The target is adenylyl-sulfate kinase from a Cytophagales bacterium, possibly a single domain of it: MILWIAGQSKSGKTTLAKEFIKRIPDAVHLDGDRMRDTINKDLGLSQSDREENCWRIARLASELESQGKDVIVSVIAPYRELRWDIKRTIDCNFIILQGGMEHPDYPFEYDECACHSSSRNCAN

The starting nanobody, numbered sequentially along its chain, is: DVQLQESGGGLVQAGGSLRLSCAASGSTSGIIIMGWWRQAPGKEREFVARIILDRRTQLADSVKGRFTISIDSAENTLALQMNRLKPEDTAVYYCFALSRGDYWGQGTQVTVSS

Co-folded model of the target and the binder:
């Protein structure tokens, strides 16, 4: 299983991910800030770099799941079309958190799709 | 390893109310999300409501102020209280649980007559 917690900075993504791990204690946590401090250290804040950061994390999550791991991702992922493309490419569930701090350069695009991001049964 | 059983569907007049229930059984300790989705004839299945870690609720914009989601953690029973029902709420309603996988109930029909 892959679960992606998306939302603005300070919306509580990392806190919620830690609560999920209490119920699934062997799950792997891929945190956006930690990835940018480690394997994604080369990436900046442009839209193309934000998309690349999300795609690297999505591919890592998919590889870990193929090895039998449950994966919890906490990454902003502000672009609606990016989240839809990731969902179509990997089998994951999205949860979008409300609130937090909106950044003027990359405002969060909330979903308008009737087929919600939390289900594999949505069209992809 | 989670089994979900819905109940409480039926026929109701517009403006009326229904309460759906979903009983979860099996390996329920790893459930992190429970919720409701619905599918109208000829449409894609759509999100209605969910409860995260038995405490945080999210509702679709179309049902905010009319629907309420709750859980009895002791009995692993999810409920959806549906008030001020409209004909556009007519659908099959599916219970959903996220754990180590996606788990779905078989659905319960809700029909709202005008």
């Amino acid at each position: 299983m892959i679960l992606w917690i998306a939302g603005q900075s300070k919306s509580g993504k990392t806190t919620l991910a830690k609560e999920f791990i209490k119920r699934i204690p062997d799950a792997v946590h891929l945190d956006g800030d930690r990835m940018r401090d480690t394997i994604n250290k080369d990436l900046g804040l442009s839209q193309s770099d934000r998309e690349e950061n999300c795609w690297r994390i999505a591919r890592l999550a998919s590889e870990l799941e193929s090895q039998g791991k449950d994966v919890i991702v906490s990454v902003i992922a502000p672009y609606r079309e990016l989240r839809w493309d990731i969902k179509r490419t990997i089998d994951c569930n999205f949860i979008i958190l409300q609130g937090g701090m909106e950044h003027p350069d990359y405002p969060f695009e909330y979903d308008e799709c009737a087929c919600h991001s939390s289900s594999r049964n949505c069209a992809n | 390893d989670v089994q979900l059983q819905e109940s409480g569907g039926g026929l109701v007049q517009a403006g009326g109310s229904l309460r759906l229930s979903c009983a979860a059984s099996g390996s329920t300790s790893g459930i992190i999300i429970m919720g409701w989705w619905r599918q109208a004839p000829g449409k894609e299945r759509e999100f209605v409501a969910r409860i995260i870690l038995d405490r945080r609720t999210q509702l679709a914009d179309s049902v905010k102020g009319r629907f309420t989601i709750s859980i009895d953690s002791a009995e692993n029973t999810l409920a959806l209280q549906m008030n001020r029902l409209k004909p556009e709420d007519t659908a099959v309603y599916y219970c959903f649980a996220l754990s180590r996988g996606d788990y779905w109930g078989q659905g319960t029909q809700v029909t709202v007559s005008s």

All structures and effects on binding described here are computed predictions, not measurements.

## Mutant 1: I52N

I52N is expected to reduce affinity relative to the starting design, which remains the incumbent. In CDR2, I52 rests against the target's L16, F20 and I95. Asparagine instead contacts target M1 and hydrogen-bonds to D70, with the nanobody docked differently. A polar amide probably cannot hold the hydrophobic patch that isoleucine covers.

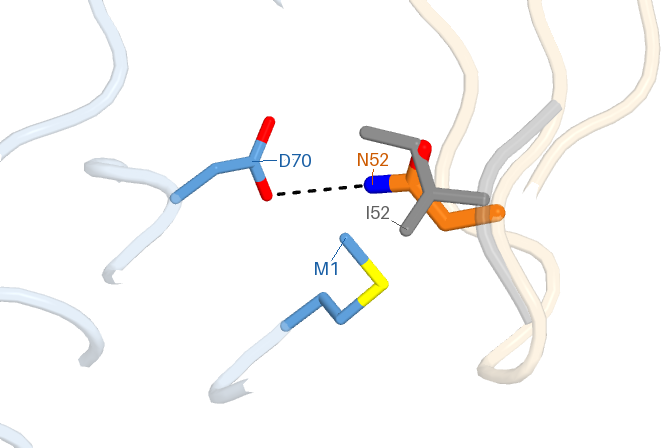
I52N near target M1 and D70, with the old binder laid onto the new pose; in the close-ups the old side chain is gray, the new one orange and target residues blue. Each close-up shows one of several predicted models, with close polar atoms joined by dashes; the text counts only contacts that most of the models share.

## Mutant 2: R50L

R50L is expected to reduce affinity sharply and is dropped. The CDR2 arginine hydrogen-bonds to target H116, whereas the leucine mutant yields no reliable model of the complex. Leucine is shorter and has no side-chain donor, so the position may need arginine's reach and polar tip.

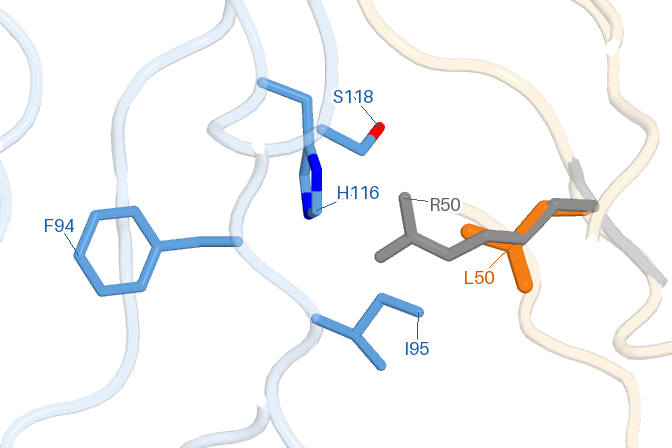
R50L laid onto the earlier pose, with target F94, I95, H116 and S118.

## Mutant 3: L53E

A large reduction in affinity is expected from L53E, so the incumbent stays. L53, in CDR2, lies against E19, F20 and R23 on a target helix. Glutamate could in principle pair with R23, but no convincing docking emerges. The likely costs are lost nonpolar contact with F20 and a negative charge beside E19.

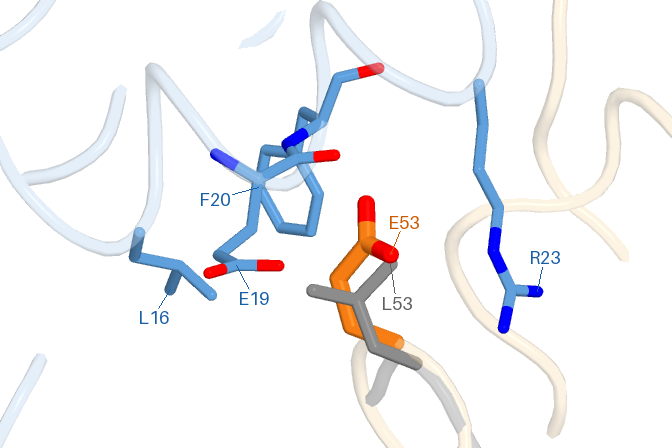
L53E laid onto the earlier pose, with target L16, E19, F20 and R23.

## Mutant 4: D54E

D54E is expected to leave affinity about the same and is not adopted. The CDR2 aspartate forms a salt bridge with target R23. The longer glutamate pairs with target R120 in a different binding arrangement, so the similar outcome does not show that the two acids are interchangeable at the original site.

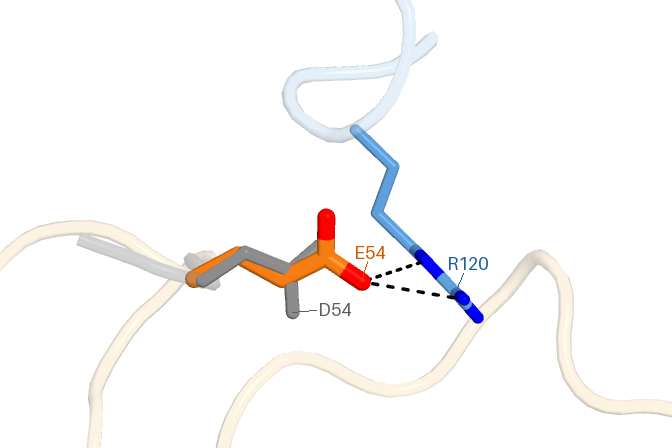
D54E with target R120, the old binder laid onto the new pose.

## Mutant 5: I32L

I32L is expected to enhance affinity and becomes the incumbent. In CDR1, isoleucine contacts target F20, R23 and I24; leucine keeps F20 and I24 and trades R23 for M1. Moving the side-chain branch outward may suit this largely nonpolar surface.

The nanobody also shifts, so the benefit need not be local. Its I33 reaches target F20, R50 pairs with target E112, and W104 meets target A114. Meanwhile, D54 and R100 lose their salt bridges to target R23 and D26, respectively, and L98 leaves target L3.

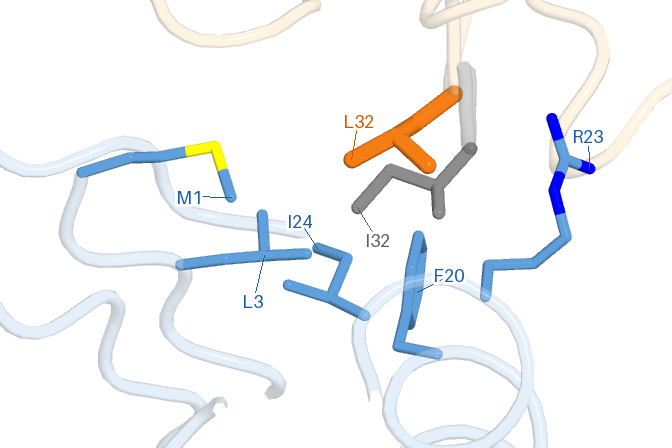
I32L with target M1, L3, F20, R23 and I24.

## Mutant 6: L53K

With L53K, affinity is expected to fall steeply, and the substitution is discarded. Leucine's contacts with target E19, F20 and R23 give way to a complex that cannot be modelled with confidence. Since both charges fare badly here, the site seems to prefer a neutral hydrophobe between the target's acid and base.

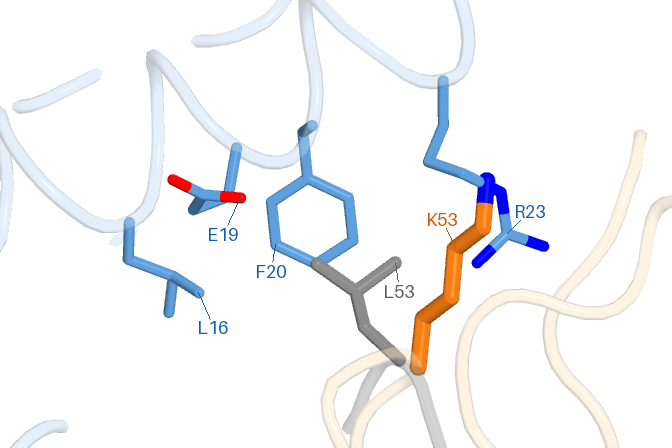
L53K laid onto the earlier pose, with target L16, E19, F20 and R23.

## Mutant 7: L32F+I52T

L32F+I52T is expected to reduce affinity greatly, leaving the incumbent in place. Binder L32 contacts target M1, F20 and I24, and I52 contacts L16 and F20; the mutant has no dependable binding geometry. Phenylalanine may crowd one side of target F20 while the smaller, polar threonine uncovers the other, but their effects cannot be separated.

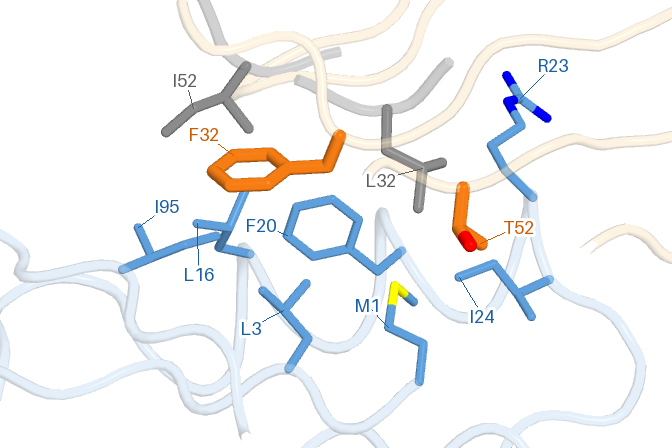
L32F+I52T with target M1, L3, L16, F20, R23, I24 and I95.

## Mutant 8: I33F

An enhancement in affinity is expected from I33F, which joins I32L in the incumbent. This CDR1 isoleucine touches target F20 and I95, while phenylalanine engages only I95. The ring may offer that strand residue a broader nonpolar face.

An accompanying shift could matter as much. Binder D54 regains target R23, L98 regains target L3, and framework F47 meets target N124. The contacts of binder L32, R50 and W104 with target M1, E112 and A114, respectively, disappear.

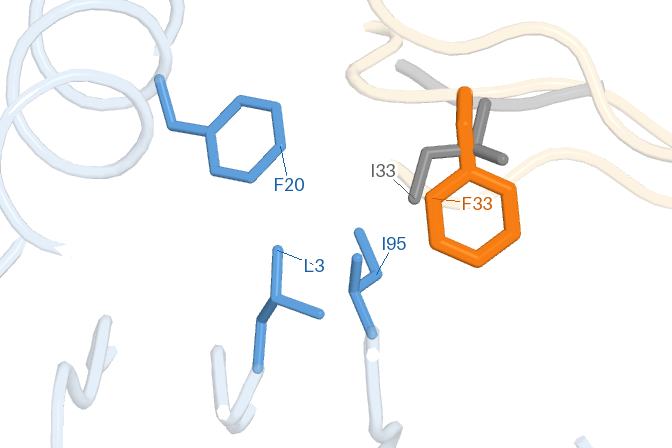
I33F with target L3, F20 and I95.

## Mutant 9: R100F

R100F is expected to reduce affinity substantially and is rejected. In the incumbent, this CDR3 arginine lies along target I24 and D70 and forms salt bridges with D26 and D70. Phenylalanine ends up against target G12, L16 and L97 in another docking arrangement. The positive charge probably helps orient the nanobody by anchoring CDR3 at the acidic pair.

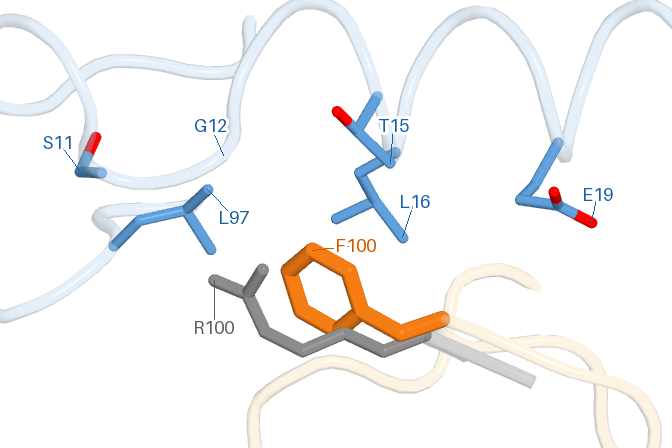
R100F with target S11, G12, T15, L16, E19 and L97, the old binder laid onto the new pose.

## Mutant 10: R55F

R55F is expected to enhance affinity and is carried forward. In CDR2, R55 starts out paired with target E19 but only grazes it in the incumbent, and phenylalanine has no consistent target contact. Elsewhere, binder R50 gains a hydrogen bond to the backbone of target F94 and contact with I95, while binder F47 leaves target N124. Any benefit seems indirect, perhaps through the way CDR2 settles; contacts at position 55 do not explain it.

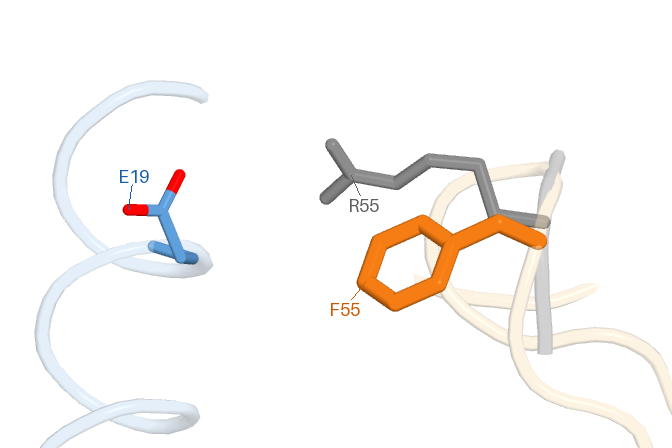
R55F with target E19.

## Mutant 11: L53K+D102S

Affinity is expected to drop markedly with L53K+D102S, and neither substitution is taken forward. The incumbent's L53 covers target L16, E19, F20 and R23, and D102 in CDR3 hydrogen-bonds to target N93. No credible complex is obtained for the mutant. L53K alone behaves similarly in mutant 6, so this result says little about serine at 102.

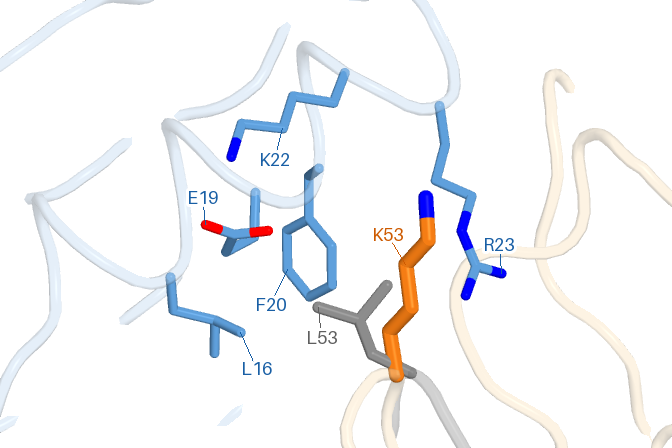
L53K laid onto the earlier pose, with target L16, E19, F20, K22 and R23.

## Mutant 12: G30S+L53K

G30S+L53K is expected to reduce affinity, so the incumbent holds. In CDR1, serine skims target R23 and I24 just as glycine does. K53 forms a salt bridge with target E19, but sits near the like charge of R23 and gives up leucine's contacts with L16 and F20. As the nanobody shifts, its E46 leaves target C115 and its R50 leaves target I95. The new ion pair apparently does not repay the lost packing, although serine's contribution is not isolated.

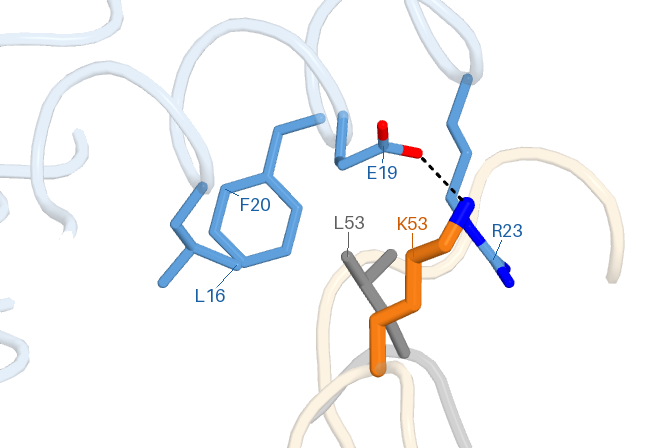
L53K with target L16, E19, F20 and R23.

## Mutant 13: F96K+D102S

Together, F96K+D102S are expected to enhance affinity, and both enter the incumbent. These CDR3 positions exchange roles at target N93. Binder F96 only brushes it, whereas K96 hydrogen-bonds to it; D102 has a hydrogen bond that S102 reduces to a glancing contact. Binder F47 and R50 also reach target N124, the latter through a hydrogen bond. Lysine's flexible donor plausibly suits the asparagine, but neither substitution can be credited alone.

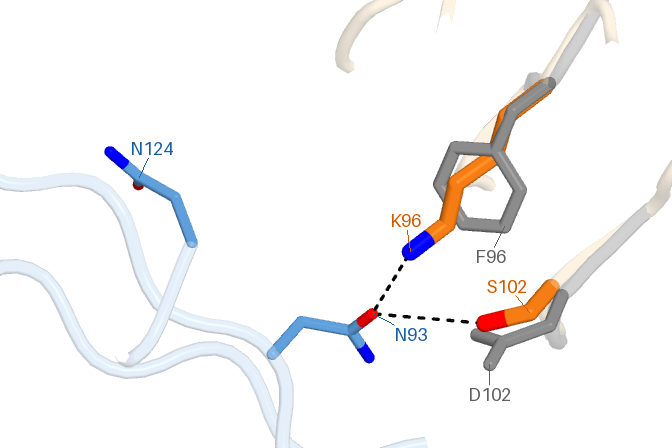
F96K+D102S with target N93 and N124.

## Mutant 14: L98Q

L98Q is expected to reduce affinity and is set aside. The CDR3 leucine nestles against target M1, L3 and N93. Glutamine loses L3 and makes only marginal contact with the others, while binder I52 loses target I95. A polar amide is probably a poor partner for the target's hydrophobic N-terminal residues.

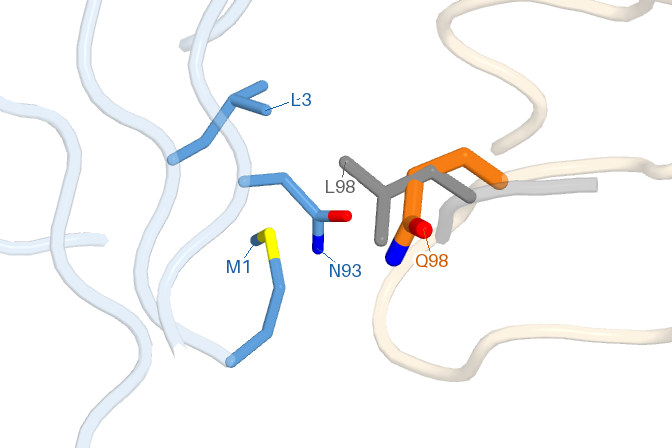
Binder L98Q with target M1, L3 and N93.

## Mutant 15: R50W+L98F

A major reduction in affinity is expected for R50W+L98F, and the incumbent is retained. W50 still contacts target I95 but lacks arginine's hydrogen bonds to the F94 backbone and N124. F98 keeps leucine's partners, target M1, L3 and N93.

The nanobody shifts, bringing its R56 against target L97 and the backbones of S11 and Q98. However, binder I52, K96 and R100 lose target I95, N93 and D26, respectively. Losing R50's polar contacts is a plausible cause, consistent with R50L, though the extra bulk at 98 may contribute.

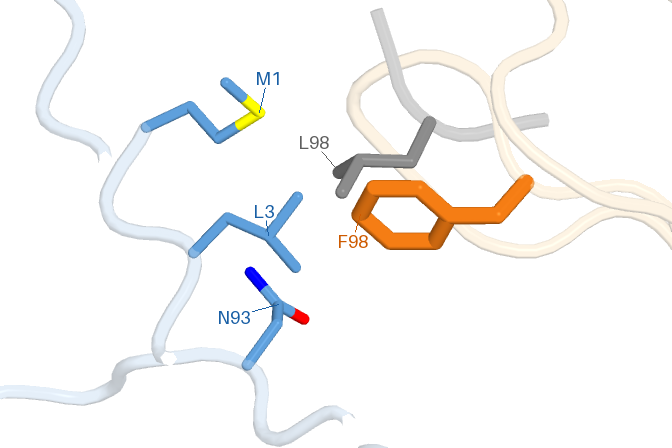
Binder L98F with target M1, L3 and N93.

## Mutant 16: G101A

G101A is expected to make little difference to affinity, and glycine is kept. Either residue at this CDR3 position only just reaches target M1. The added methyl group appears to be tolerated without finding useful packing.

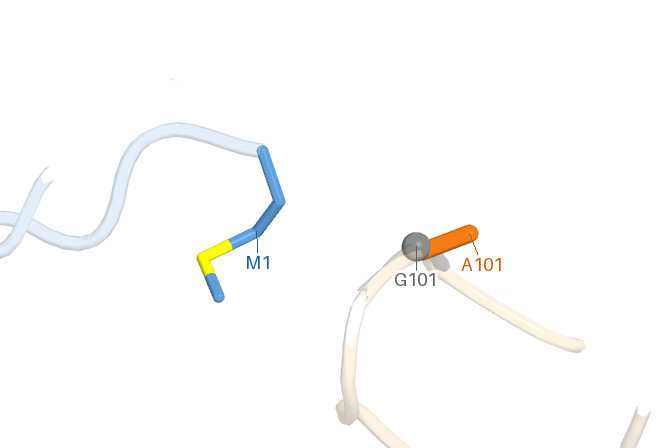
G101A with target M1.

## Mutant 17: I52A+K96R

I52A+K96R is expected to reduce affinity severely and is not kept. Alanine retains only a faint contact with target F20, where isoleucine spans L16, F20 and I95. R96 preserves lysine's hydrogen bond to target N93.

Binder R50 and Q58 lose their hydrogen bonds to the backbones of target F94 and I96, and binder L53 leaves target E19. New contacts from binder S29, L32 and F47 to target R23, L3 and C113, respectively, seem not to compensate. The vacated space at 52 is the likelier cause, in line with the asparagine and threonine mutants, but K96R is untested alone.

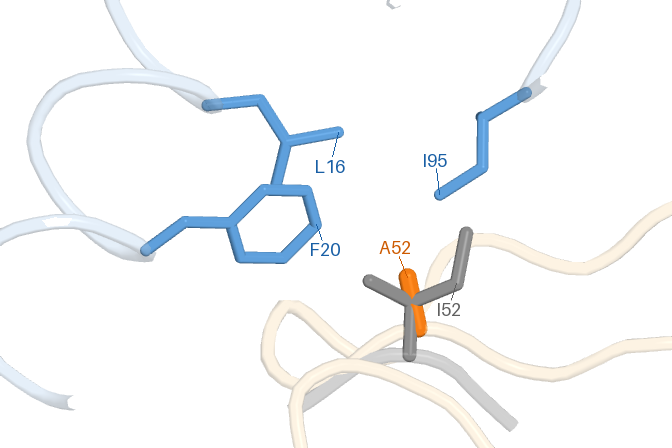
I52A with target L16, F20 and I95.

## Mutant 18: R56Y

With R56Y, affinity is expected to decline considerably, so arginine stays. This CDR2 residue lightly touches target S11 and L97, and tyrosine sits more firmly against L97. Elsewhere, binder L32 trades target R23 for M1, R50 loses its hydrogen bond to target N124, and I52 leaves target L16. The ring may disturb neighbouring contacts, but these changes do not fully explain so large an effect.

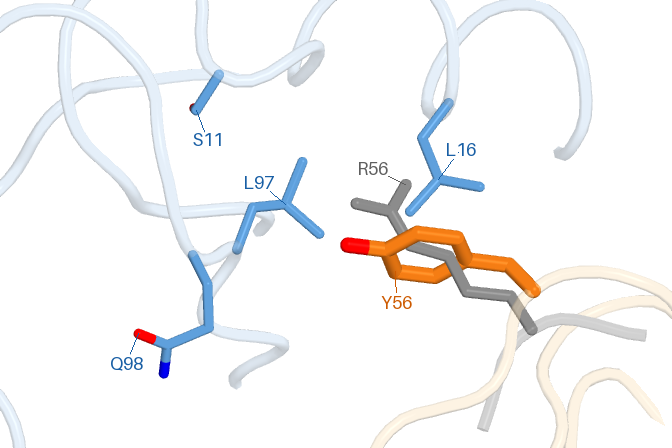
R56Y with target S11, L16, L97 and Q98.

## What the predictions favor

The best design is mutant 13, carrying I32L+I33F+R55F+F96K+D102S. Its interface is modelled with confidence, and it is expected to have much higher affinity than the starting nanobody.

Final sequence: DVQLQESGGGLVQAGGSLRLSCAASGSTSGILFMGWWRQAPGKEREFVARIILDFRTQLADSVKGRFTISIDSAENTLALQMNRLKPEDTAVYYCKALSRGSYWGQGTQVTVSS

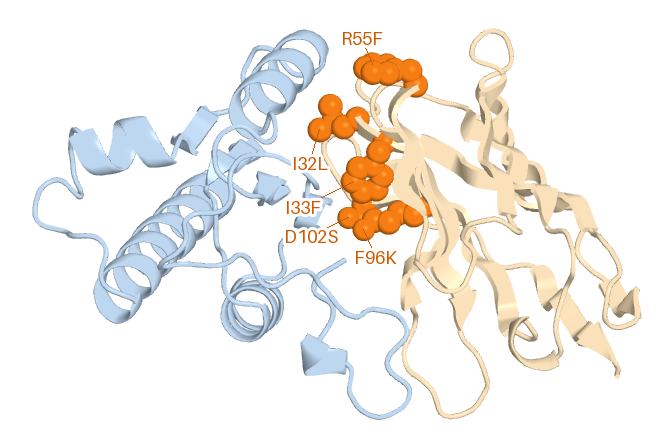
The whole final complex, with the target pale blue, the binder pale orange and side chains that differ from the start as orange spheres.

The predictions favor a hydrophobic centre over target L16, F20, I24 and I95, supplied by binder L32, F33, I52 and L53. Leucine is preferred to isoleucine at 32, and phenylalanine to isoleucine at 33. Position 52 appears to need a sizeable aliphatic side chain, and 53 a neutral hydrophobe. Binder L98 extends this nonpolar surface to target M1 and L3.

Around that centre, the models favor long, basic side chains: R100 at target D26 and D70, R50 at the target F94 backbone and N124, and K96 at target N93, the last supported only together with S102. Hydrogen bonds from the binder I31 backbone to target R23, and from binder Q58 to the target I96 backbone, appear in both the starting and final designs, though neither position is varied. Phenylalanine is favored at 55 without a steady contact of its own, and 101 tolerates alanine.

The predictions argue against either charge at 53, small or polar residues at 52, glutamine at 98, tyrosine at 56, and hydrophobic replacements for R50 or R100. A new salt bridge or ring contact is unlikely to help on this target if it comes at the cost of the central packing or its polar anchors.